The target was the CBM20 domain of the putative glycerophosphocholine phosphodiesterase GPCPD1 homolog 1 from Caenorhabditis elegans.

Target sequence: MDQDYKAHFKVFCSEVREWEKIHVVGSLPVLGEWNPRKSFPLTKSTDEENTFHAIVSVPSSIKEFNFRYIRVMYLDPSENNTSEPIMVLSKWETFNNARTCLIGVESQDGVARKNITDQFGS

Starting nanobody, numbered sequentially along the chain: EVQLVESGGGVVQPGGSLRLSCAASGFKISGVWAYWYRQAAGIERELIASIEDLDEPAYVKSVKGRFTISRDNSENTMYLQMNSLRAEDTGLYYCATIDLSGRYPWGFNHWGQGTLVTVSS

Folding the sequences together gives this model.
């Protein structure tokens, strides 16, 4: 049985606004294949200021993928009270290139893990 | 050459209206996600309205009901109709686009230069 790698994202972002959230968007289907509306949400840390986390399962066949962090907003598109808020892109991180993650085996317990630690915009 | 050019800014009294234009050249506005941003002095550029994937337009709370984003594919131009303008709407207004089908889908691929809106009595 093939086992997915667990990509552990950790990003520091002091510029995020209270009405924004941090997502990761990227080349993988689970990262939305670069469509910001299908990006993967990060959760704000309770223990570290301005720090956001996610754990993403990546198929074991994937050796490399690309990604960037984005700030998003959830907005109401309608006045009728039946629509869920829609997620829209607020901002990309400030440099213009995609980041690259190279996947490798980091555990002897049969669970592959990749730690990714970044600063938003750097 | 690819360009976005904003126009239509100016000085207007509170309660007034302006229509901003964002003319695209070198690509089709119908094939991209389109956004309006504004930047007040000392503040980072902030989203105010978007049209993505032909979904219904979306607006931040401060402009909803007052501003309307639209596009005219025959003129290859995006618009922002601004009504009931307030002093806090003063700022530099930018349009931006994303082409998800392009070679480099990971960012805004085009920005305009901005057009200034001043709301003062």
């Amino acid at each position: 049985m093939d086992q997915d790698y667990k990509a552990h994202f950790k990003v520091f972002c002091s510029e995020v606004r209270e009405w924004e959230k941090i997502h990761v968007v990227g080349s993988l289907p689970v990262l939305g294949e670069w469509n910001p509306r299908k990006s993967f949400p990060l959760t704000k840390s309770t223990d570290e200021e301005n720090t956001f986390h996610a754990i993403v399962s990546v198929p074991s066949s994937i050796k490399e993928f690309n990604f960037r962090y984005i700030r998003v907003m959830y907005l109401d598109p309608s006045e009728n009270n039946t629509s869920e808020p829609i997620m829209v892109l607020s901002k990309w991180e400030t440099f213009n290139n995609a980041r690259t993650c190279l996947i490798g085996v980091e555990s002897q317990d049969g669970v592959a893990r990749k730690n990714i630690t970044d600063q938003f915009g750097s | 050459e690819v360009q976005l050019v904003e126009s239509g800014g100016g000085v207007v009294q509170p309660g007034g209206s302006l229509r901003l234009s964002c003319a695209a050249s070198g690509f089709k506005i119908s094939g991209v996600w389109a956004y309006w941003y504004r930047q007040a002095a000392g503040i980072e550029r902030e989203l105010i309205a978007s049209i993505e994937d032909l979904d219904e337009p979306a607006y931040v709370k401060s402009v909803k009901g007052r501003f309307t984003i639209s596009r005219d594919n025959s003129e290859n131009t995006m618009y922002l109709q601004m009504n009931s303008l307030r002093a806090e709407d003063t700022g530099l207004y930018y349009c931006a686009t994303i082409d998800l089908s392009g070679r480099y889908p990971w960012g805004f691929n085009h920005w305009g230069q901005g057009t200034l809106v001043t709301v003062s009595s």

Every structure and every effect on binding described here came from a computational prediction of the interface, and none was measured.

With E56I+W106L+G107V, computed binding stayed about level with the starting design. In CDR3, the smaller L106 kept tryptophan's contacts with target W34, R68 and A98 but lost those with N96 and N97. In CDR2, I56 settled against target P77. Gains and losses may have cancelled, and the starting design remained the current lead.

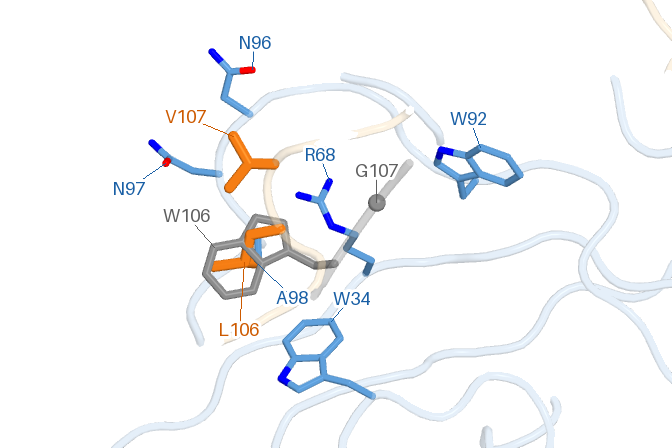
W106L+G107V near target W34, R68 and N96, with old side chains gray, new ones orange and target residues blue. In every panel, a dashed line is a polar contact in that particular model; the text counts only contacts that most of the models share.

E52S+P105G+W106I came out far behind in the prediction. Serine gave up the salt bridge from CDR2 to target R37, while both CDR3 positions let go of target W34. The nanobody shifted, and its new hydrogen bonds to the backbone of target L89 apparently could not compensate.

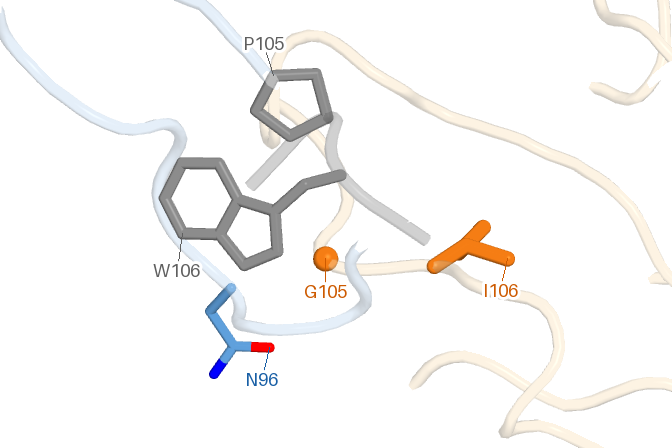
W106I+P105G beside target N96, with the old binder laid onto the new pose.

E52S+W106I+F108V was predicted to stabilize the complex and became the current lead. Here too the nanobody moved. S52 hydrogen-bonded to target R37, I106 made a backbone hydrogen bond to target W92, and V108 had no lasting contact where phenylalanine had touched target L89 and W92. CDR1 now covered target V88 and L89 with W33 and bonded to the L89 backbone through Y35. Trimming two bulky CDR3 rings may have allowed this seating, though no swap was tested alone.

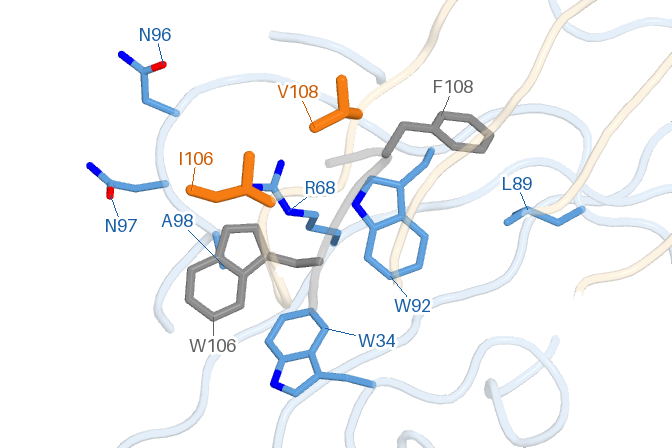
W106I+F108V among target W34, L89, W92 and N96.

Computed binding went down sharply with Y35Q+S50I+Y59N. Q35 preserved the hydrogen bond to target L89 but lacked the ring that had rested on that leucine. In CDR2, I50 reached target V88, while N59 traded a backbone pairing with target D76 for a bond to S78. The old contacts seem to have been worth more than their replacements.

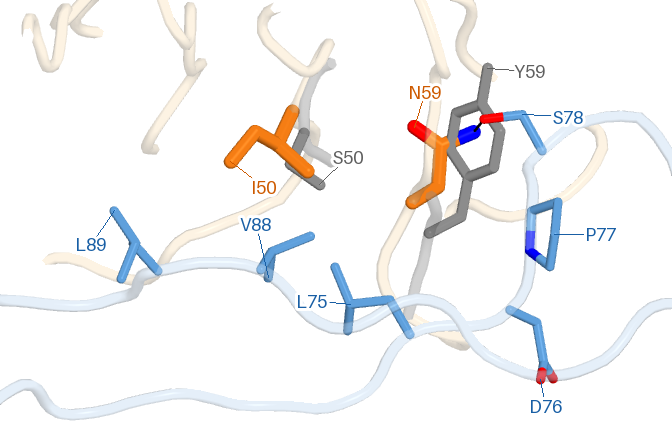
Y59N+S50I with target D76, S78 and V88.

The variant Y35F+A58W+Y104M fell far behind in the prediction and could not be placed reliably on the target. Phenylalanine lacks the hydroxyl with which Y35 had bonded to target L89, and tryptophan may have been too large for the spot A58 occupied against target L75 and I86. Without a dependable structure, both explanations remained guesses.

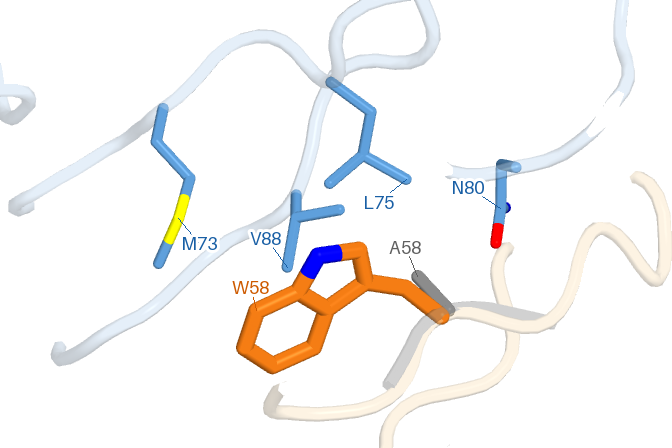
A58W near target M73, L75 and V88, with the old binder laid onto the new pose.

W33E+P105Q+I106H was predicted to destabilize the complex severely, leaving its arrangement uncertain. In the current lead, W33 lay on target V88 and L89, and P105 on target W34 and A98. Charged or polar replacements would plausibly suit those nonpolar surfaces poorly.

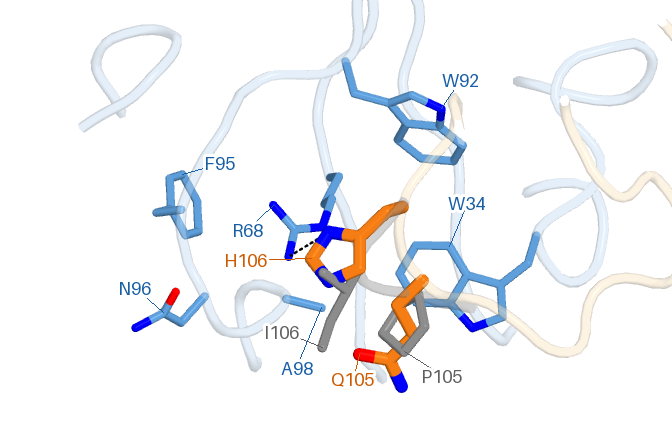
P105Q+I106H with target W34, R68, W92 and N96.

Within CDR3, L100I+P105M+G107E sent computed binding steeply down. No trustworthy structure emerged to explain why. L100 had fitted against target P36 and W92, and changing its branching while replacing a proline and a glycine could have reshaped the loop.

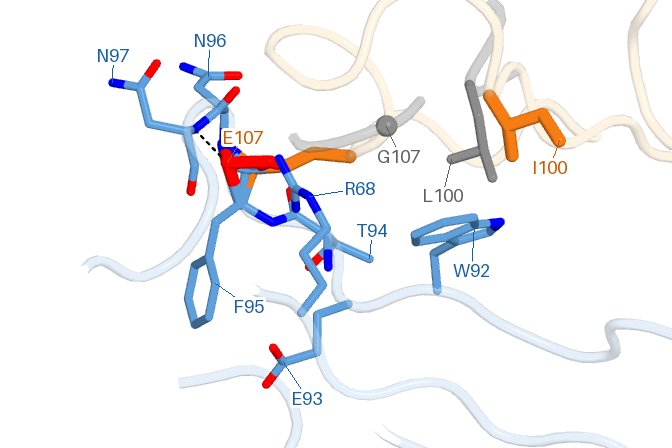
G107E+L100I near target W92, E93 and T94, with the old binder overlaid on the new pose.

W33Y+L54G+P105G also finished far behind in the prediction, with no settled placement. All three swaps shrank side chains that had touched the target: W33 and L54 at target R37, and P105 at target W34. Two added glycines may also have loosened the loops.

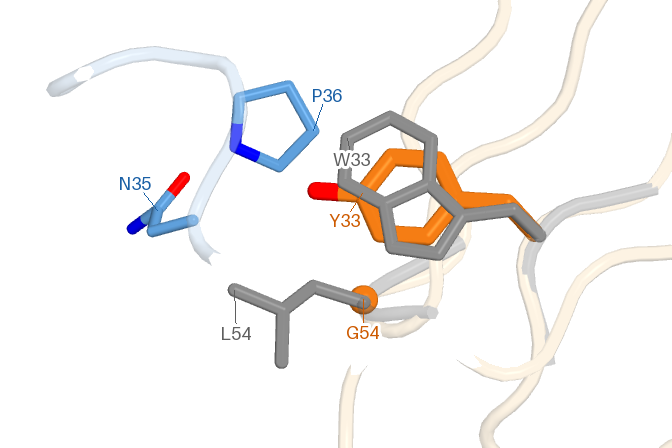
W33Y+L54G beside target N35 and P36, with the old binder overlaid on the new pose.

For W33Q+Y35I+Y104L, computed binding went down. Q33 found a hydrogen bond to the backbone of target L89, but I35 only grazed that residue, and L104 left target W34. Removing three aromatic rings probably cost more surface contact than the new bond repaid.

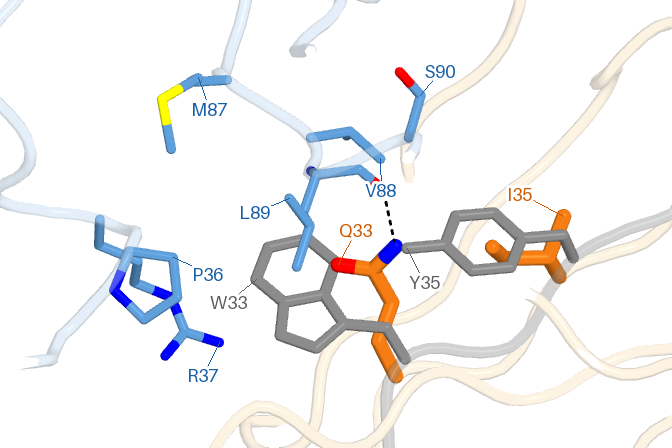
W33Q+Y35I facing target R37, V88 and L89.

P57L+I98F+P105E was predicted to destabilize the complex greatly. In CDR3, the larger F98 reached target P36 as well as L89, but E105 lost the backbone hydrogen bonds to target R68 and W92. The nanobody shifted, breaking the hold of W33 and the hydrogen bond of Y35 on target L89.

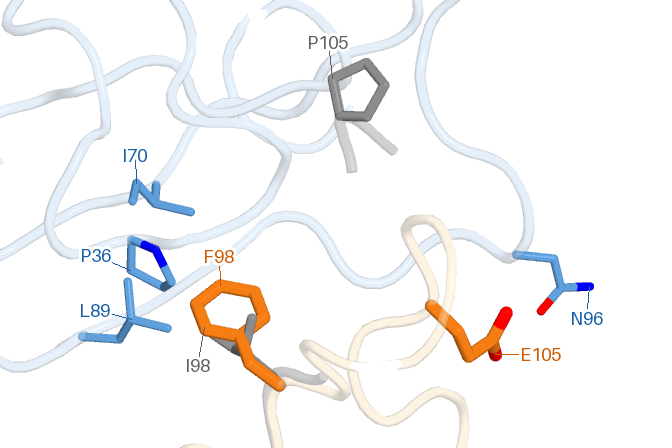
I98F+P105E near target P36, L89 and N96, with the old binder laid onto the new pose.

Computed binding went up with N109E, which joined the current lead. Asparagine at this CDR3 position had rested against target T94, whereas glutamate lay along target K91 and formed a salt bridge with it. Binder Y104 also gained a backbone hydrogen bond to target R68. As the only swap, N109E earned the credit, most likely by offering the lysine an opposite charge.

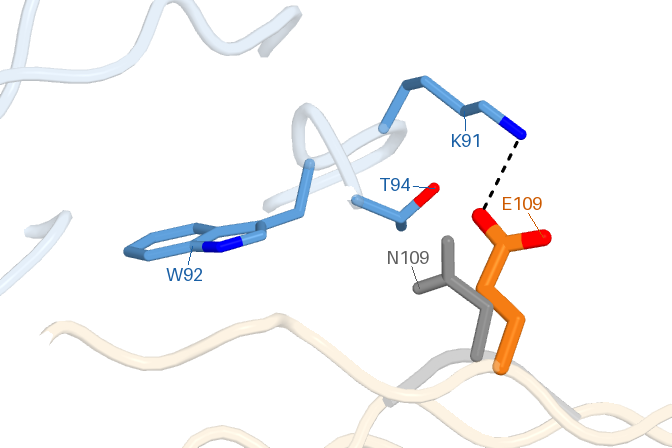
N109E with target K91, W92 and T94.

W33Y+D53W+Y59L came out far behind this lead in the prediction. Y33 still touched target L89 but no longer spanned R37 and V88, and W53 forfeited a salt bridge to target R37. Binder S52 and L54 lost that arginine too, suggesting that the CDR2 cluster around it had come apart. L59 retained the backbone pairing with target D76.

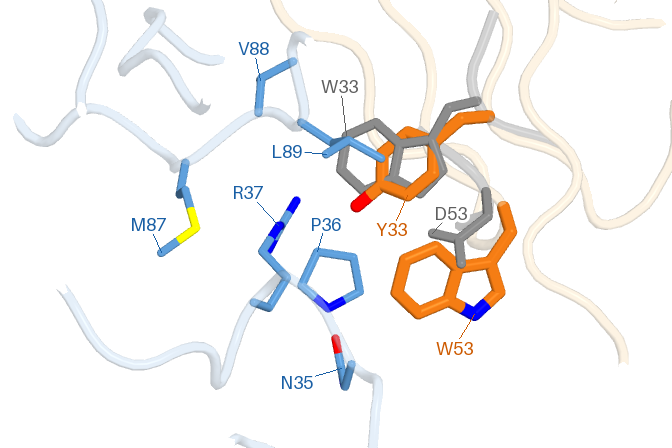
W33Y+D53W around target N35, R37, V88 and L89.

S52N+P105G+I106L left computed binding essentially unchanged and was not carried forward. N52 lost the hydrogen bond to target R37, and G105 gave up proline's contact with target W34. The backbone bonds from position 105 to target R68 and W92 survived, however, and binder Y59 and K64 gained contacts at target P77 and S78, perhaps balancing the losses.

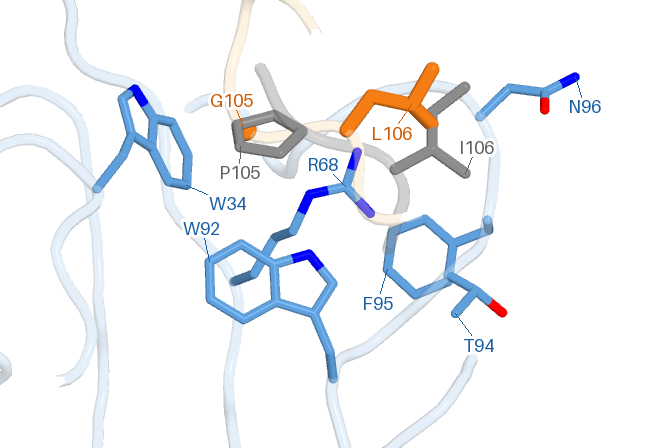
I106L+P105G near target W34, R68, W92 and N96.

On its own, P105G was predicted to destabilize the complex. Proline's ring had pressed against target W34 and W92. Glycine lost both contacts along with the backbone bond to W92, keeping only the one to target R68. The accompanying swaps in the previous variant had evidently offset this cost.

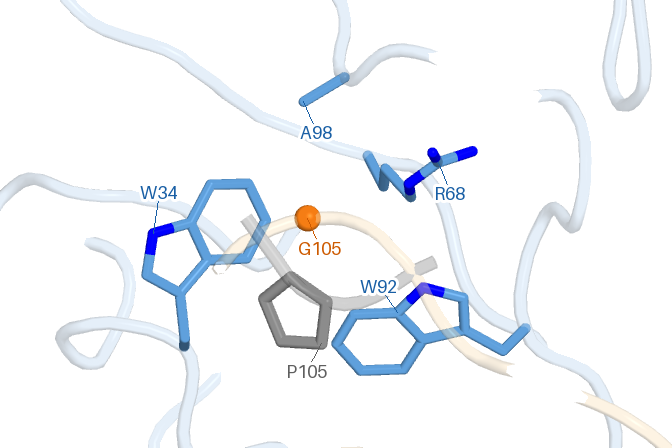
P105G with target W34, R68, W92 and A98.

Y104R+P105G+I106L came out ahead in the prediction and became the current lead. R104 stayed against target W34 and added a hydrogen bond to the backbone of target E33, a role suited to arginine's long stem and polar tip. G105 held both backbone bonds, to target R68 and W92. L106 only brushed the target, so it may have helped by shaping the loop. The arginine was a plausible source of the gain, but the earlier variant with G105 and L106 also carried S52N, preventing a clean comparison.

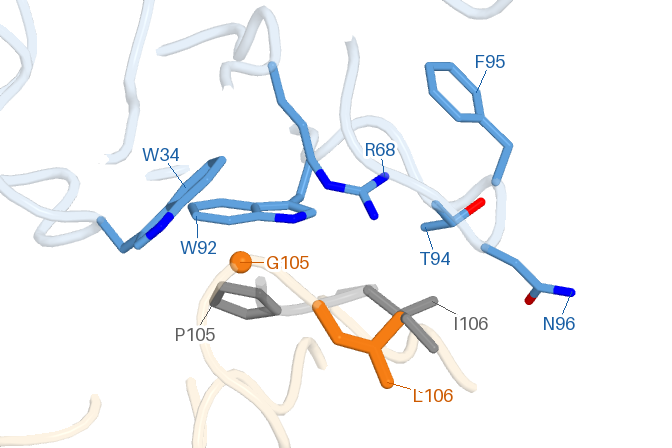
P105G+I106L among target W34, R68, W92 and N96.

With E56Y+P57L+L106Y, computed binding dropped a long way. Y106 made new hydrogen bonds to target N97 and A98, and L57 paired with the backbone of target S78. Yet Y56 surrendered a salt bridge to target R37, and binder S52 lost its bond there too. The grip on that arginine may have mattered more than the added contacts.

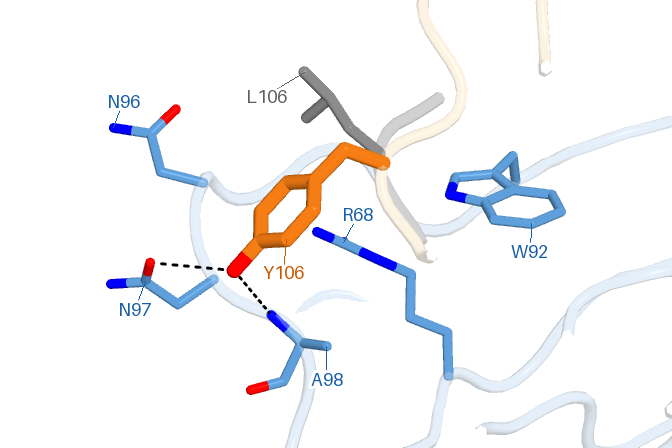
L106Y beside target N96, N97 and A98.

W33M+S50R+R104F was predicted to destabilize the complex strongly. Methionine did not reproduce tryptophan's coverage of target R37, V88 and L89, and F104 lost the bond to target E33. R50 also brought a positive charge close to target R37, where repulsion was likely.

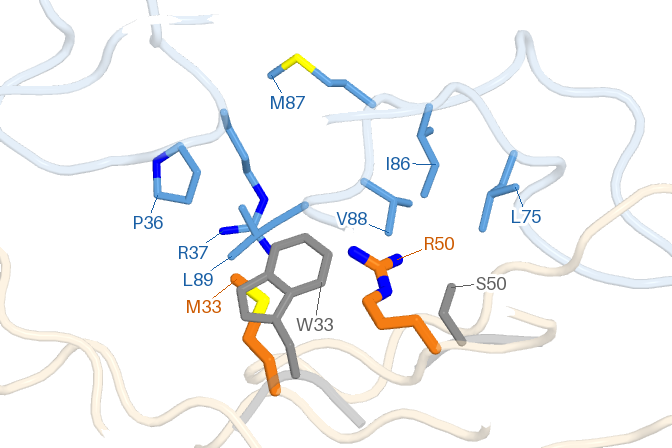
W33M+S50R facing target R37, V88 and L89.

W33V+P57I+I98Y landed far behind in the prediction, with a placement too uncertain to reveal contacts. Both W33 and I98 had leaned on target L89, so shrinking one and enlarging the other may have spoiled the fit.

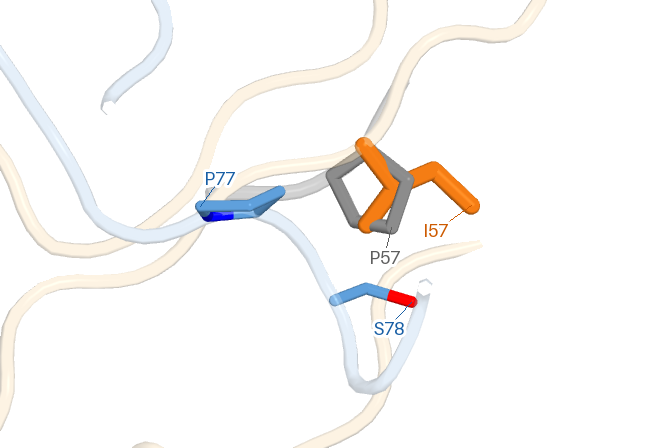
P57I next to target P77 and S78.

The best design overall carried E52S+Y104R+P105G+W106L+F108V+N109E, and it came out far ahead of the start in the prediction, with a confidently modelled interface.

Final sequence: EVQLVESGGGVVQPGGSLRLSCAASGFKISGVWAYWYRQAAGIERELIASISDLDEPAYVKSVKGRFTISRDNSENTMYLQMNSLRAEDTGLYYCATIDLSGRRGLGVEHWGQGTLVTVSS

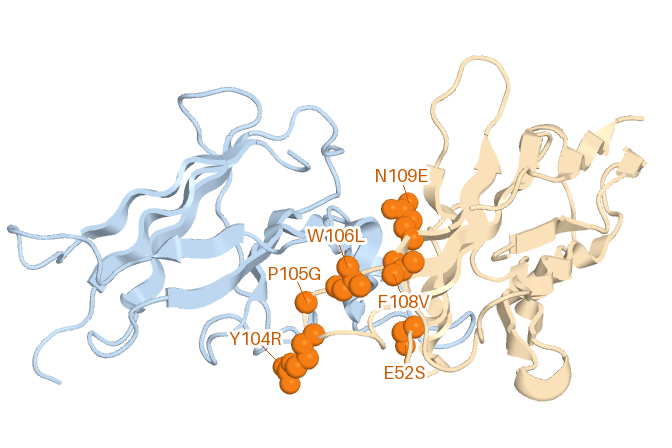
The whole final complex, with the target pale blue, the binder pale orange and the side chains that differ from the start as orange spheres.

The predictions favored a binder that covered target V88 and L89 with aromatic and aliphatic side chains: W33 across both, with Y35 and I98 on L89 and the tyrosine also bonding to its backbone. Target R37 was best met by a small polar S52, a nonpolar L54 and the acidic D53 and E56. Nearby, a small A58 fitted against target L75 and I86, and Y59 paired with the backbone of target D76.

In CDR3, the predictions favored an acid at 109 facing target K91, the only gain traced to a single swap. They also preferred R104 against target E33 and W34, and a loop that kept the backbone at 105 bonded to target R68 and W92. Proline served there, as did glycine when accompanied by L106. The changes to avoid, mostly judged from combined swaps, were replacing binder W33 or Y35, adding bulk at 50, 57, 58 or 98, and removing acids from the cluster around target R37 or placing a positive charge beside it.